Scientist: How does a nanobody grip a largely helical patch where small alanines and aromatic rings lie beside positively charged arginines? That is the problem posed by our target, an ABM domain-containing protein.

Target sequence: MGRTVICAYRPKRGHETELLGLVAEHLPLLQSRGLANGHAGCRMRAPDGTVVEVFQWRSAAAIEEAHGDPDVQALWARFARACDYVPLNTLPECSEMFAEFDPLP

Starting nanobody: EVKLVESGGGLVQPGGSLRLSCAASGFTFSTNLMGWYRQTPGKQRDLVADILSDGDTRYGDSVKGRFTISRDNTKNTVYLQMNSLKPEDTAVYYCAALDVRYMKFDYWGQGTQVTVSS

Co-folded model of the target and the binder:
Amino acid sequence: MGRTVICAYRPKRGHETELLGLVAEHLPLLQSRGLANGHAGCRMRAPDGTVVEVFQWRSAAAIEEAHGDPDVQALWARFARACDYVPLNTLPECSEMFAEFDPLP
Amino acid sequence: EVKLVESGGGLVQPGGSLRLSCAASGFTFSTNLMGWYRQTPGKQRDLVADILSDGDTRYGDSVKGRFTISRDNTKNTVYLQMNSLKPEDTAVYYCAALDVRYMKFDYWGQGTQVTVSS
């Protein structure tokens, strides 16, 4: 049984392009390790540069397994230099009847 | 239990050098982002330097060119070599480790005092 997550990444000043590259690496790495399932994810960007990523973990247990994977941990450390994780409800777009974002590949 | 123990602080004259060390335990050191921060009374902790598991380093503007961060993954230790010290470098220096689950530096040492004066 998969587990869908919605993540919001607010780039630190000057790290906007770096964050885009990191997000592009994220789901493929998780899939290559059998931690995410084969469903395509969805990536989008708010006007303030915040990136939203929607994807499916293979299971809730896979989330815990990811914390033990050295390459996943290394990628997440690069995220920590480039952005802050923020609660989804802090995005102004999420206060609208229909939240709109720019699509990302 | 995560434990970070700083050492190497002390009193030094302007222009002098010090080498700080931070011994780490209780987490997977070799894959983690490690850092040094400093704090003067009444102010927030400021980034001095951090270092990724692959050796990629980042420095605060005021210390770039004078300070060097390094790590030894076999000893679970991070170092800060401080050269050309100035009075404005006077602060408590803290070793820090990232908690990747929350994407913030959540693990801190007790700090070691560095004082630069005549």

Colleague: The starting design reaches that patch with all three binding loops, CDR1, CDR2 and CDR3. The structures, and every verdict on whether binding rises, falls or holds, are computed rather than measured. Numbering runs sequentially along each chain, with no antibody scheme. Each round makes swaps in the best binder so far, the incumbent, and is judged against it.

Scientist: Leu33 in CDR1 rests against target Arg81. Is the binder worse after Leu33Trp?

Colleague: Yes, it is predicted to bind worse. No reliable bound arrangement emerges, so I can only infer that the bulky indole fits poorly where leucine sits.

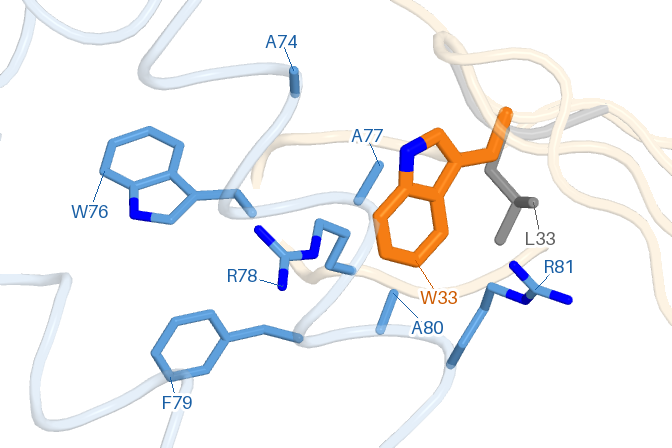
Leu33Trp is overlaid on the earlier pose, with the old side chain gray, the new one orange, and target residues including Ala77, Ala80 and Arg81 blue. Each close-up shows one of several predicted models, with close polar atoms joined by dashes; the text counts only contacts that most of the models share.

Scientist: Ser53 in CDR2 just grazes target Ala74. Does Ser53Thr tend to improve binding or spoil it?

Colleague: It tends to spoil it in the prediction, and the binder's placement becomes uncertain. Threonine branches next to the backbone, which this part of the loop may accommodate poorly.

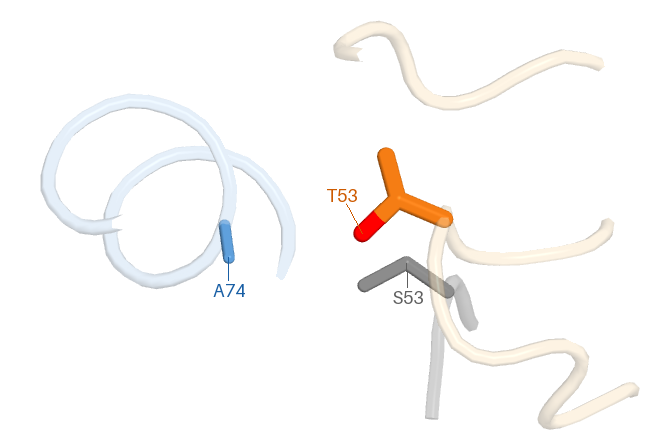
Ser53Thr is shown beside target Ala74.

Scientist: Thr31 in CDR1 touches target Pro70 and hydrogen-bonds to Gln73, while Asp50 in CDR2 forms a salt bridge with target Arg81. I only have budget for improvements. Does Thr31Arg with Asp50Gly qualify?

Colleague: It doesn't; predicted binding goes down, with no dependable pose. Glycine cannot keep the salt bridge, and arginine is much longer than threonine, so either swap could be responsible.

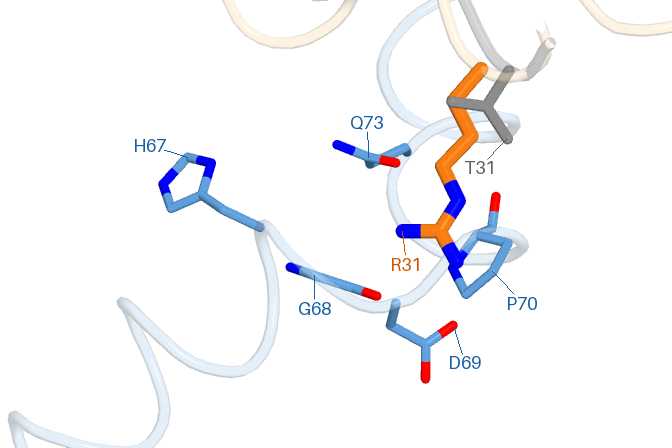
Thr31Arg is overlaid on the earlier pose near target His67, Pro70 and Gln73.

Scientist: Arg58 in CDR2 sits near two other positive charges, target Lys12 and Arg81. Does Arg58Tyr improve binding, or is it a liability?

Colleague: Neither; it is predicted to be about neutral. Tyrosine lies against target Arg81, binder Asp56 gains a salt bridge to target Arg78, and binder Val100 gains a backbone hydrogen bond to target His67. Those contacts don't explain the lack of improvement. The starting design remains the incumbent.

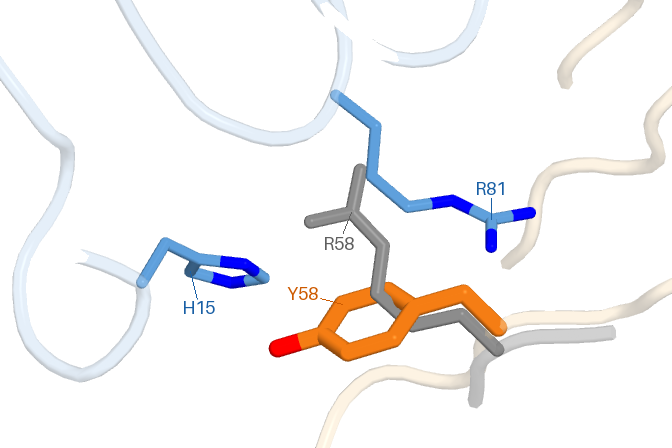
Arg58Tyr is shown with target His15 and Arg81.

Scientist: For that same arginine near target Lys12 and Arg81, what is your best estimate: does Arg58Glu strengthen, weaken or preserve binding?

Colleague: It strengthens it, by this estimate, and gives a new incumbent. Glu58 hydrogen-bonds to target His15, and both packs against and forms a salt bridge with target Arg81. Elsewhere, binder Leu33 meets target Ala80, binder Leu52 meets target Arg78, and binder Asp56 adds a backbone hydrogen bond to target Arg81. Since neutral tyrosine brings no gain, removing repulsion seems insufficient, and the opposite charge probably matters.

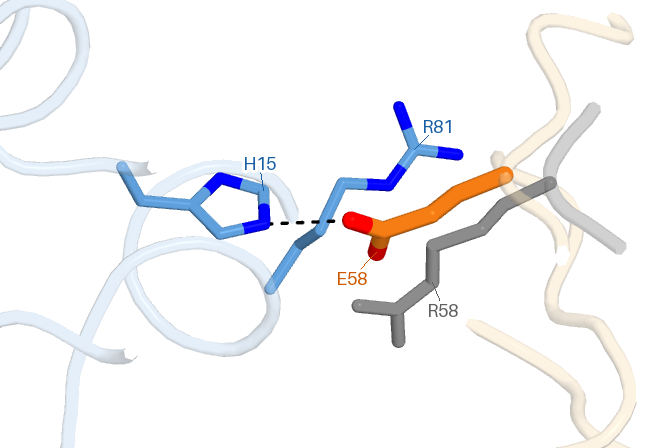
Arg58Glu is shown with target His15 and Arg81.

Scientist: Ile51 in CDR2 hardly reaches target Arg81. Rate Ile51Tyr as positive, negative or null for affinity.

Colleague: Strongly negative in the prediction, with no trustworthy pose. So faint a contact doesn't explain that. This position usually faces into the nanobody's own fold, where tyrosine might disturb the support for CDR2.

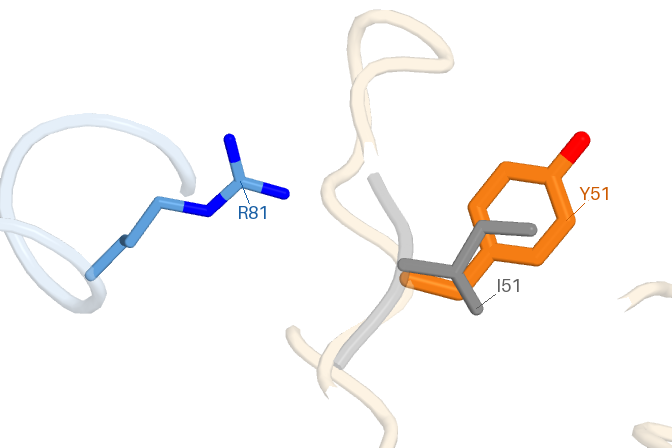
Ile51Tyr is overlaid on the earlier pose near target Arg81.

Scientist: In the incumbent's CDR2, Asp54 forms a salt bridge with target Arg78, and Glu58 engages target His15 and Arg81. Is the binder worse after Asp54Ser with Glu58Asp?

Colleague: Yes, it is expected to bind worse, and its placement is unclear. Serine gives up a charge, while aspartate keeps one on a shorter arm that may not reach its partners. The two effects can't be separated.

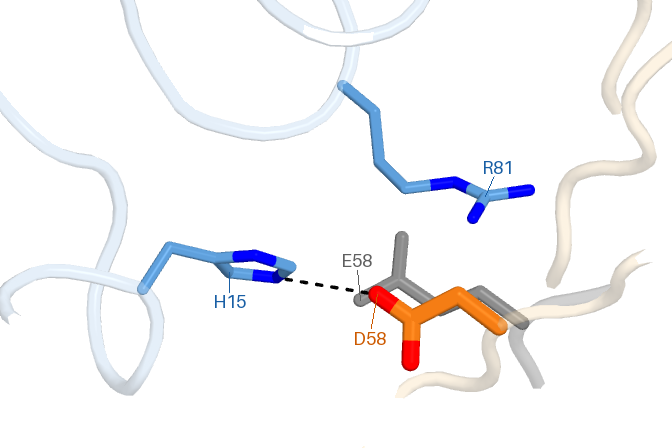
Glu58Asp is shown with target His15 and Arg81.

Scientist: Take Glu58 again, with those same partners, and Met103 in CDR3, which lies against target Trp76, Ala80 and Tyr85. Does Glu58Asn with Met103Ile tend to improve binding or spoil it?

Colleague: The pair tends to spoil predicted binding and leaves no convincing pose. Asparagine cannot form a salt bridge, and branched isoleucine may follow the aromatic surface less well than flexible methionine. Either could account for the loss.

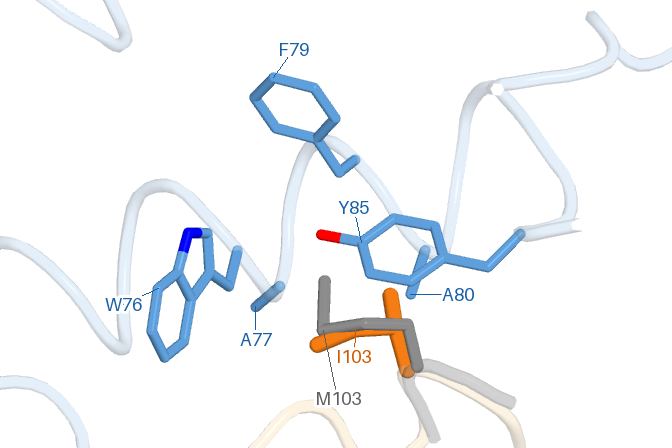
Met103Ile is shown with target residues including Trp76, Ala80 and Tyr85.

Scientist: Thr57 in CDR2 only brushes target Arg81, as Val100 in CDR3 does target His67. If I pay only for improvements, does Thr57Ala with Val100Tyr qualify?

Colleague: It qualifies; computed binding goes up, and both swaps carry forward. Ala57 remains marginal, while Tyr100 packs against target Gln73 and Trp76 and hydrogen-bonds to the Gln73 backbone. Binder Glu58 also comes near the like charge of target Glu18. The tyrosine's ring and hydroxyl look useful, but this round alone cannot assign the credit.

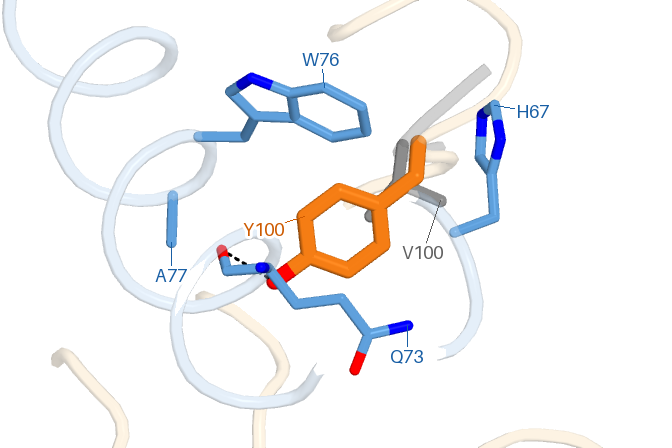
Val100Tyr is shown with target His67, Gln73, Trp76 and Ala77.

Scientist: Asp106 in CDR3 has no consistent contact with the target. Is Asp106Gly an improvement or a liability?

Colleague: It improves modelled binding and joins the incumbent. Glycine makes no lasting contact either, so the interface offers no explanation. An effect on the loop's shape is possible.

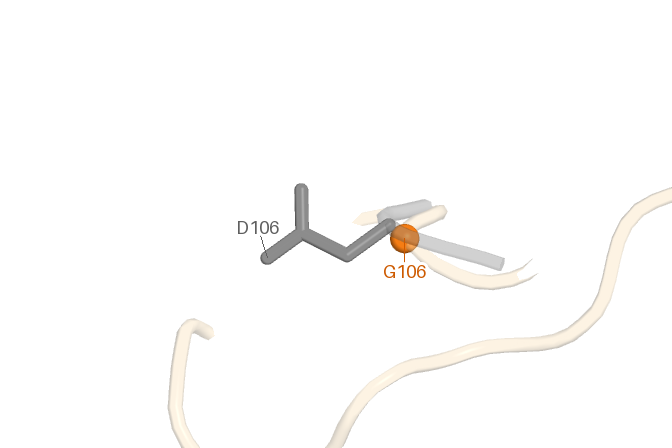
Asp106Gly is shown with no target residue close enough to draw.

Scientist: Binder Asp50 pairs with target Arg81, and binder Tyr100 lies on target Gln73 and Trp76. Would you estimate that Asp50Tyr with Tyr100Leu strengthens, weakens or preserves binding?

Colleague: It weakens it greatly, by this estimate, and no reliable pose remains. One swap removes an acid and the other a hydrogen-bonding ring, so both loops may lose their hold.

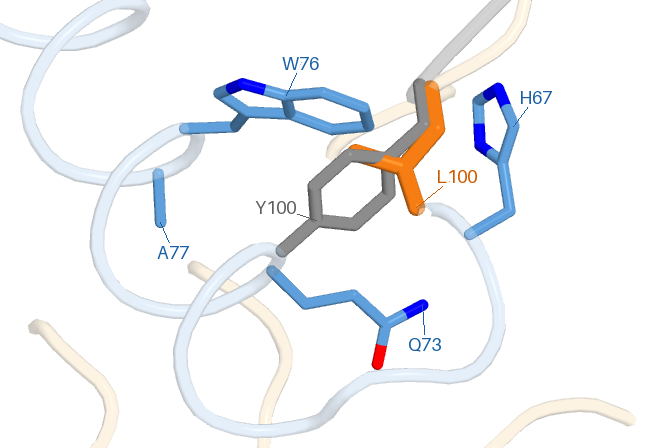
Tyr100Leu is overlaid on the earlier pose near target His67, Gln73, Trp76 and Ala77.

Scientist: Back in CDR2, Ser53 still skims target Ala74. Rate Ser53Gly as positive, negative or null for affinity.

Colleague: Positive, most likely, and on that prediction it is kept. Gly53 has no persistent target contact. With threonine worse and glycine better, I infer that the loop benefits from less bulk or more backbone freedom here.

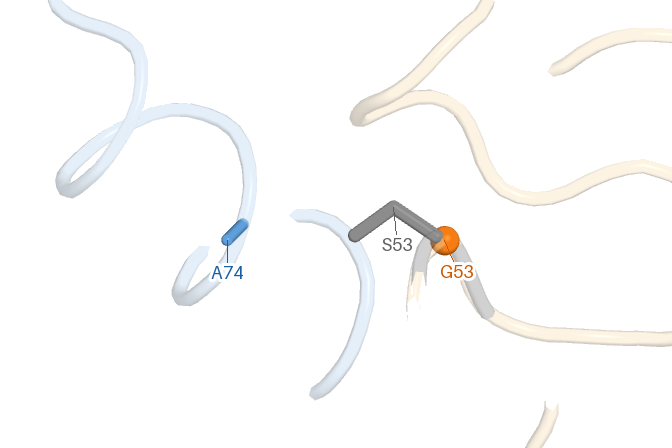
Ser53Gly is shown beside target Ala74.

Scientist: Binder Tyr100 covers target Gln73 and Trp76 and bonds to the Gln73 backbone. Is the design worse than the incumbent after the reversal Tyr100Val?

Colleague: Yes, it is predicted to bind worse. Valine merely grazes target His67, and the packing and hydrogen bond disappear. Because binder Ala57 stays in place, this round isolates a benefit from the tyrosine, probably through its reach and hydroxyl.

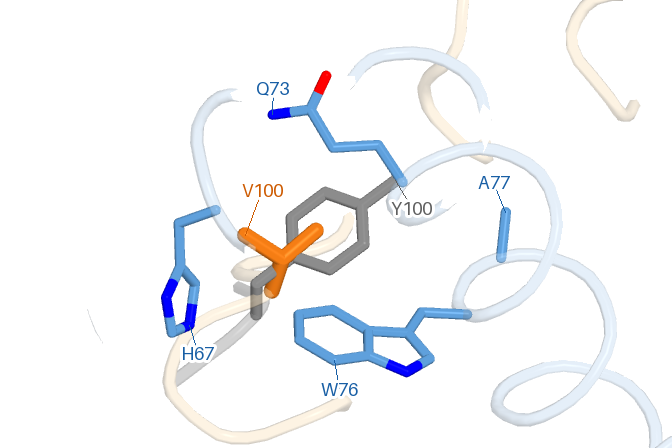
Tyr100Val is shown with target His67, Gln73, Trp76 and Ala77.

Scientist: Thr31 in CDR1 still touches target Pro70 and hydrogen-bonds to Gln73. Does Thr31Ile tend to improve binding or spoil it?

Colleague: It seems to do neither in the prediction, so threonine stays. Isoleucine packs against both target residues without the hydrogen bond. The added nonpolar contact may offset the lost polar one.

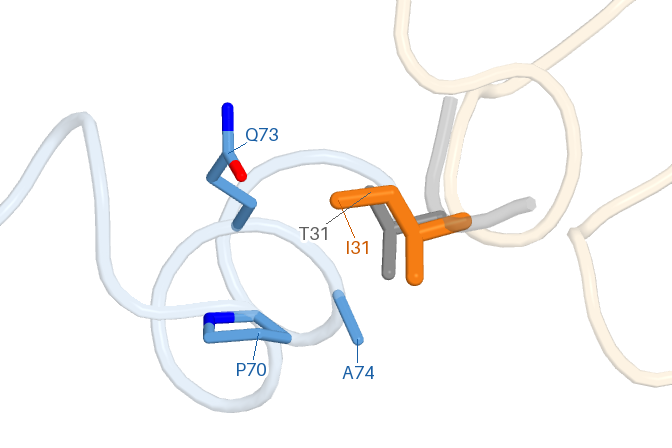
Thr31Ile is shown with target Pro70, Gln73 and Ala74.

Scientist: Binder Glu58 engages target His15 and Arg81, but also sits near the negative charge of target Glu18. Does Glu58Gly qualify for my improvements-only budget?

Colleague: It doesn't; expected binding goes down. Glycine keeps only a trace of contact with target Arg81. The glutamate's salt bridge, hydrogen bond and packing apparently outweigh any repulsion from target Glu18.

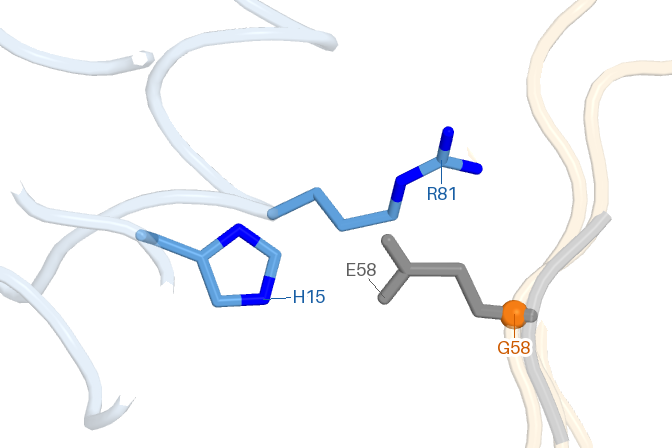
Glu58Gly is shown with target His15 and Arg81.

Scientist: Asp50 in CDR2 has its salt bridge to target Arg81. Does Asp50Tyr alone improve binding, or is it a liability?

Colleague: It's a severe liability in the prediction, leaving no credible pose even with binder Tyr100 intact. Every variant lacking this aspartate fares worse, which suggests that its charge matters, though tyrosine's bulk may add to the damage.

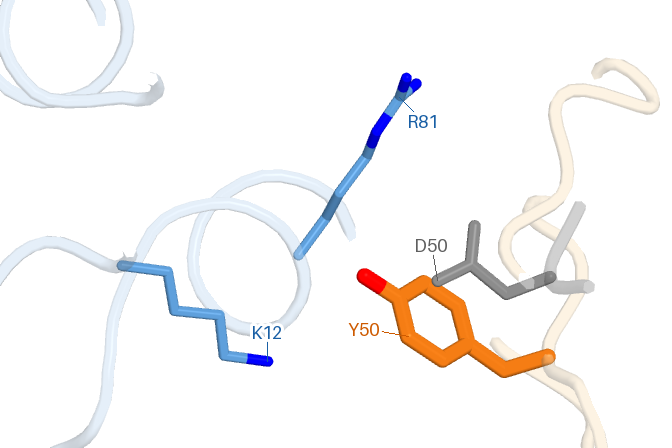
Asp50Tyr is shown with target Lys12 and Arg81.

Scientist: Thr28 in CDR1 scarcely meets target Gln73, and Met103 in CDR3 rests on target Trp76, Ala80 and Tyr85. By your best estimate, does Thr28Ile with Met103Trp strengthen, weaken or preserve binding?

Colleague: It weakens it, by this estimate. Ile28 stays peripheral, while Trp103 spreads over target Tyr9, Trp76, Phe79, Ala80, Cys83 and Tyr85. Binder Lys104 gains a salt bridge to target Asp84, and binder Leu33 loses touch with target Ala80. The contacts don't readily explain the decline. The large ring might shift the binder, but neither swap is isolated.

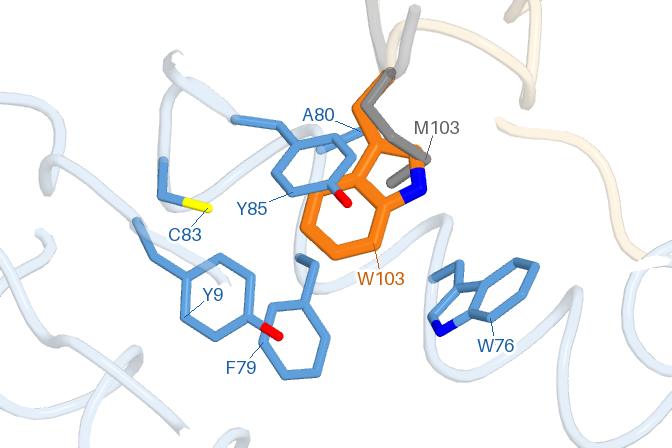
Met103Trp is shown with target Tyr9, Trp76, Phe79, Ala80, Cys83 and Tyr85.

Scientist: Which design is best overall?

Colleague: The one carrying Ser53Gly, Thr57Ala, Arg58Glu, Val100Tyr and Asp106Gly. It is predicted to bind far better than the start, and its interface is modelled with confidence.

Final nanobody: EVKLVESGGGLVQPGGSLRLSCAASGFTFSTNLMGWYRQTPGKQRDLVADILGDGDAEYGDSVKGRFTISRDNTKNTVYLQMNSLKPEDTAVYYCAALDYRYMKFGYWGQGTQVTVSS

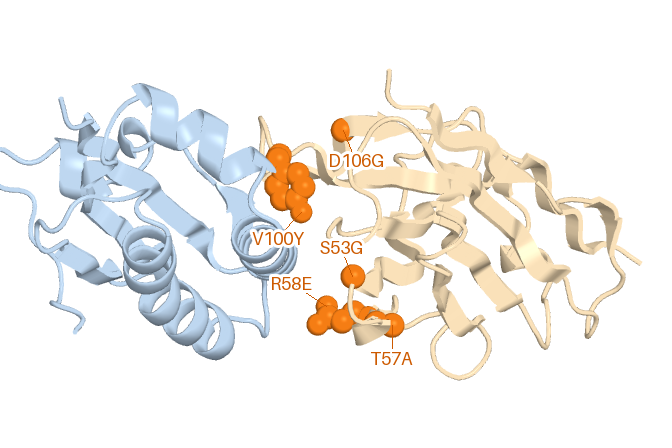
The final complex shows the target in pale blue and the binder in pale orange, with side chains that differ from the start as orange spheres.

Scientist: So what does this target want from a binder?

Colleague: The predictions favor acids around target Arg81, supplied by binder Asp50, Asp56 and Glu58, with the glutamate also reaching target His15. Beside them, they favor nonpolar packing: binder Leu33, Leu52 and Leu98 cover the helix around target Ala77 and Ala80, and binder Met103 meets target Trp76 and Tyr85. Tyrosine suits binder position 100, where it can both pack and hydrogen-bond. Position 31 accepts threonine or isoleucine against target Pro70, and glycine is favored at binder positions 53 and 106, probably indirectly.

They argue against giving up the acids at binder positions 50 and 58, placing large aromatics at 33, 50 or 51, and adding bulk at 53. They also caution against choosing a side chain just because it touches more of the target, since broader contact need not mean better predicted binding.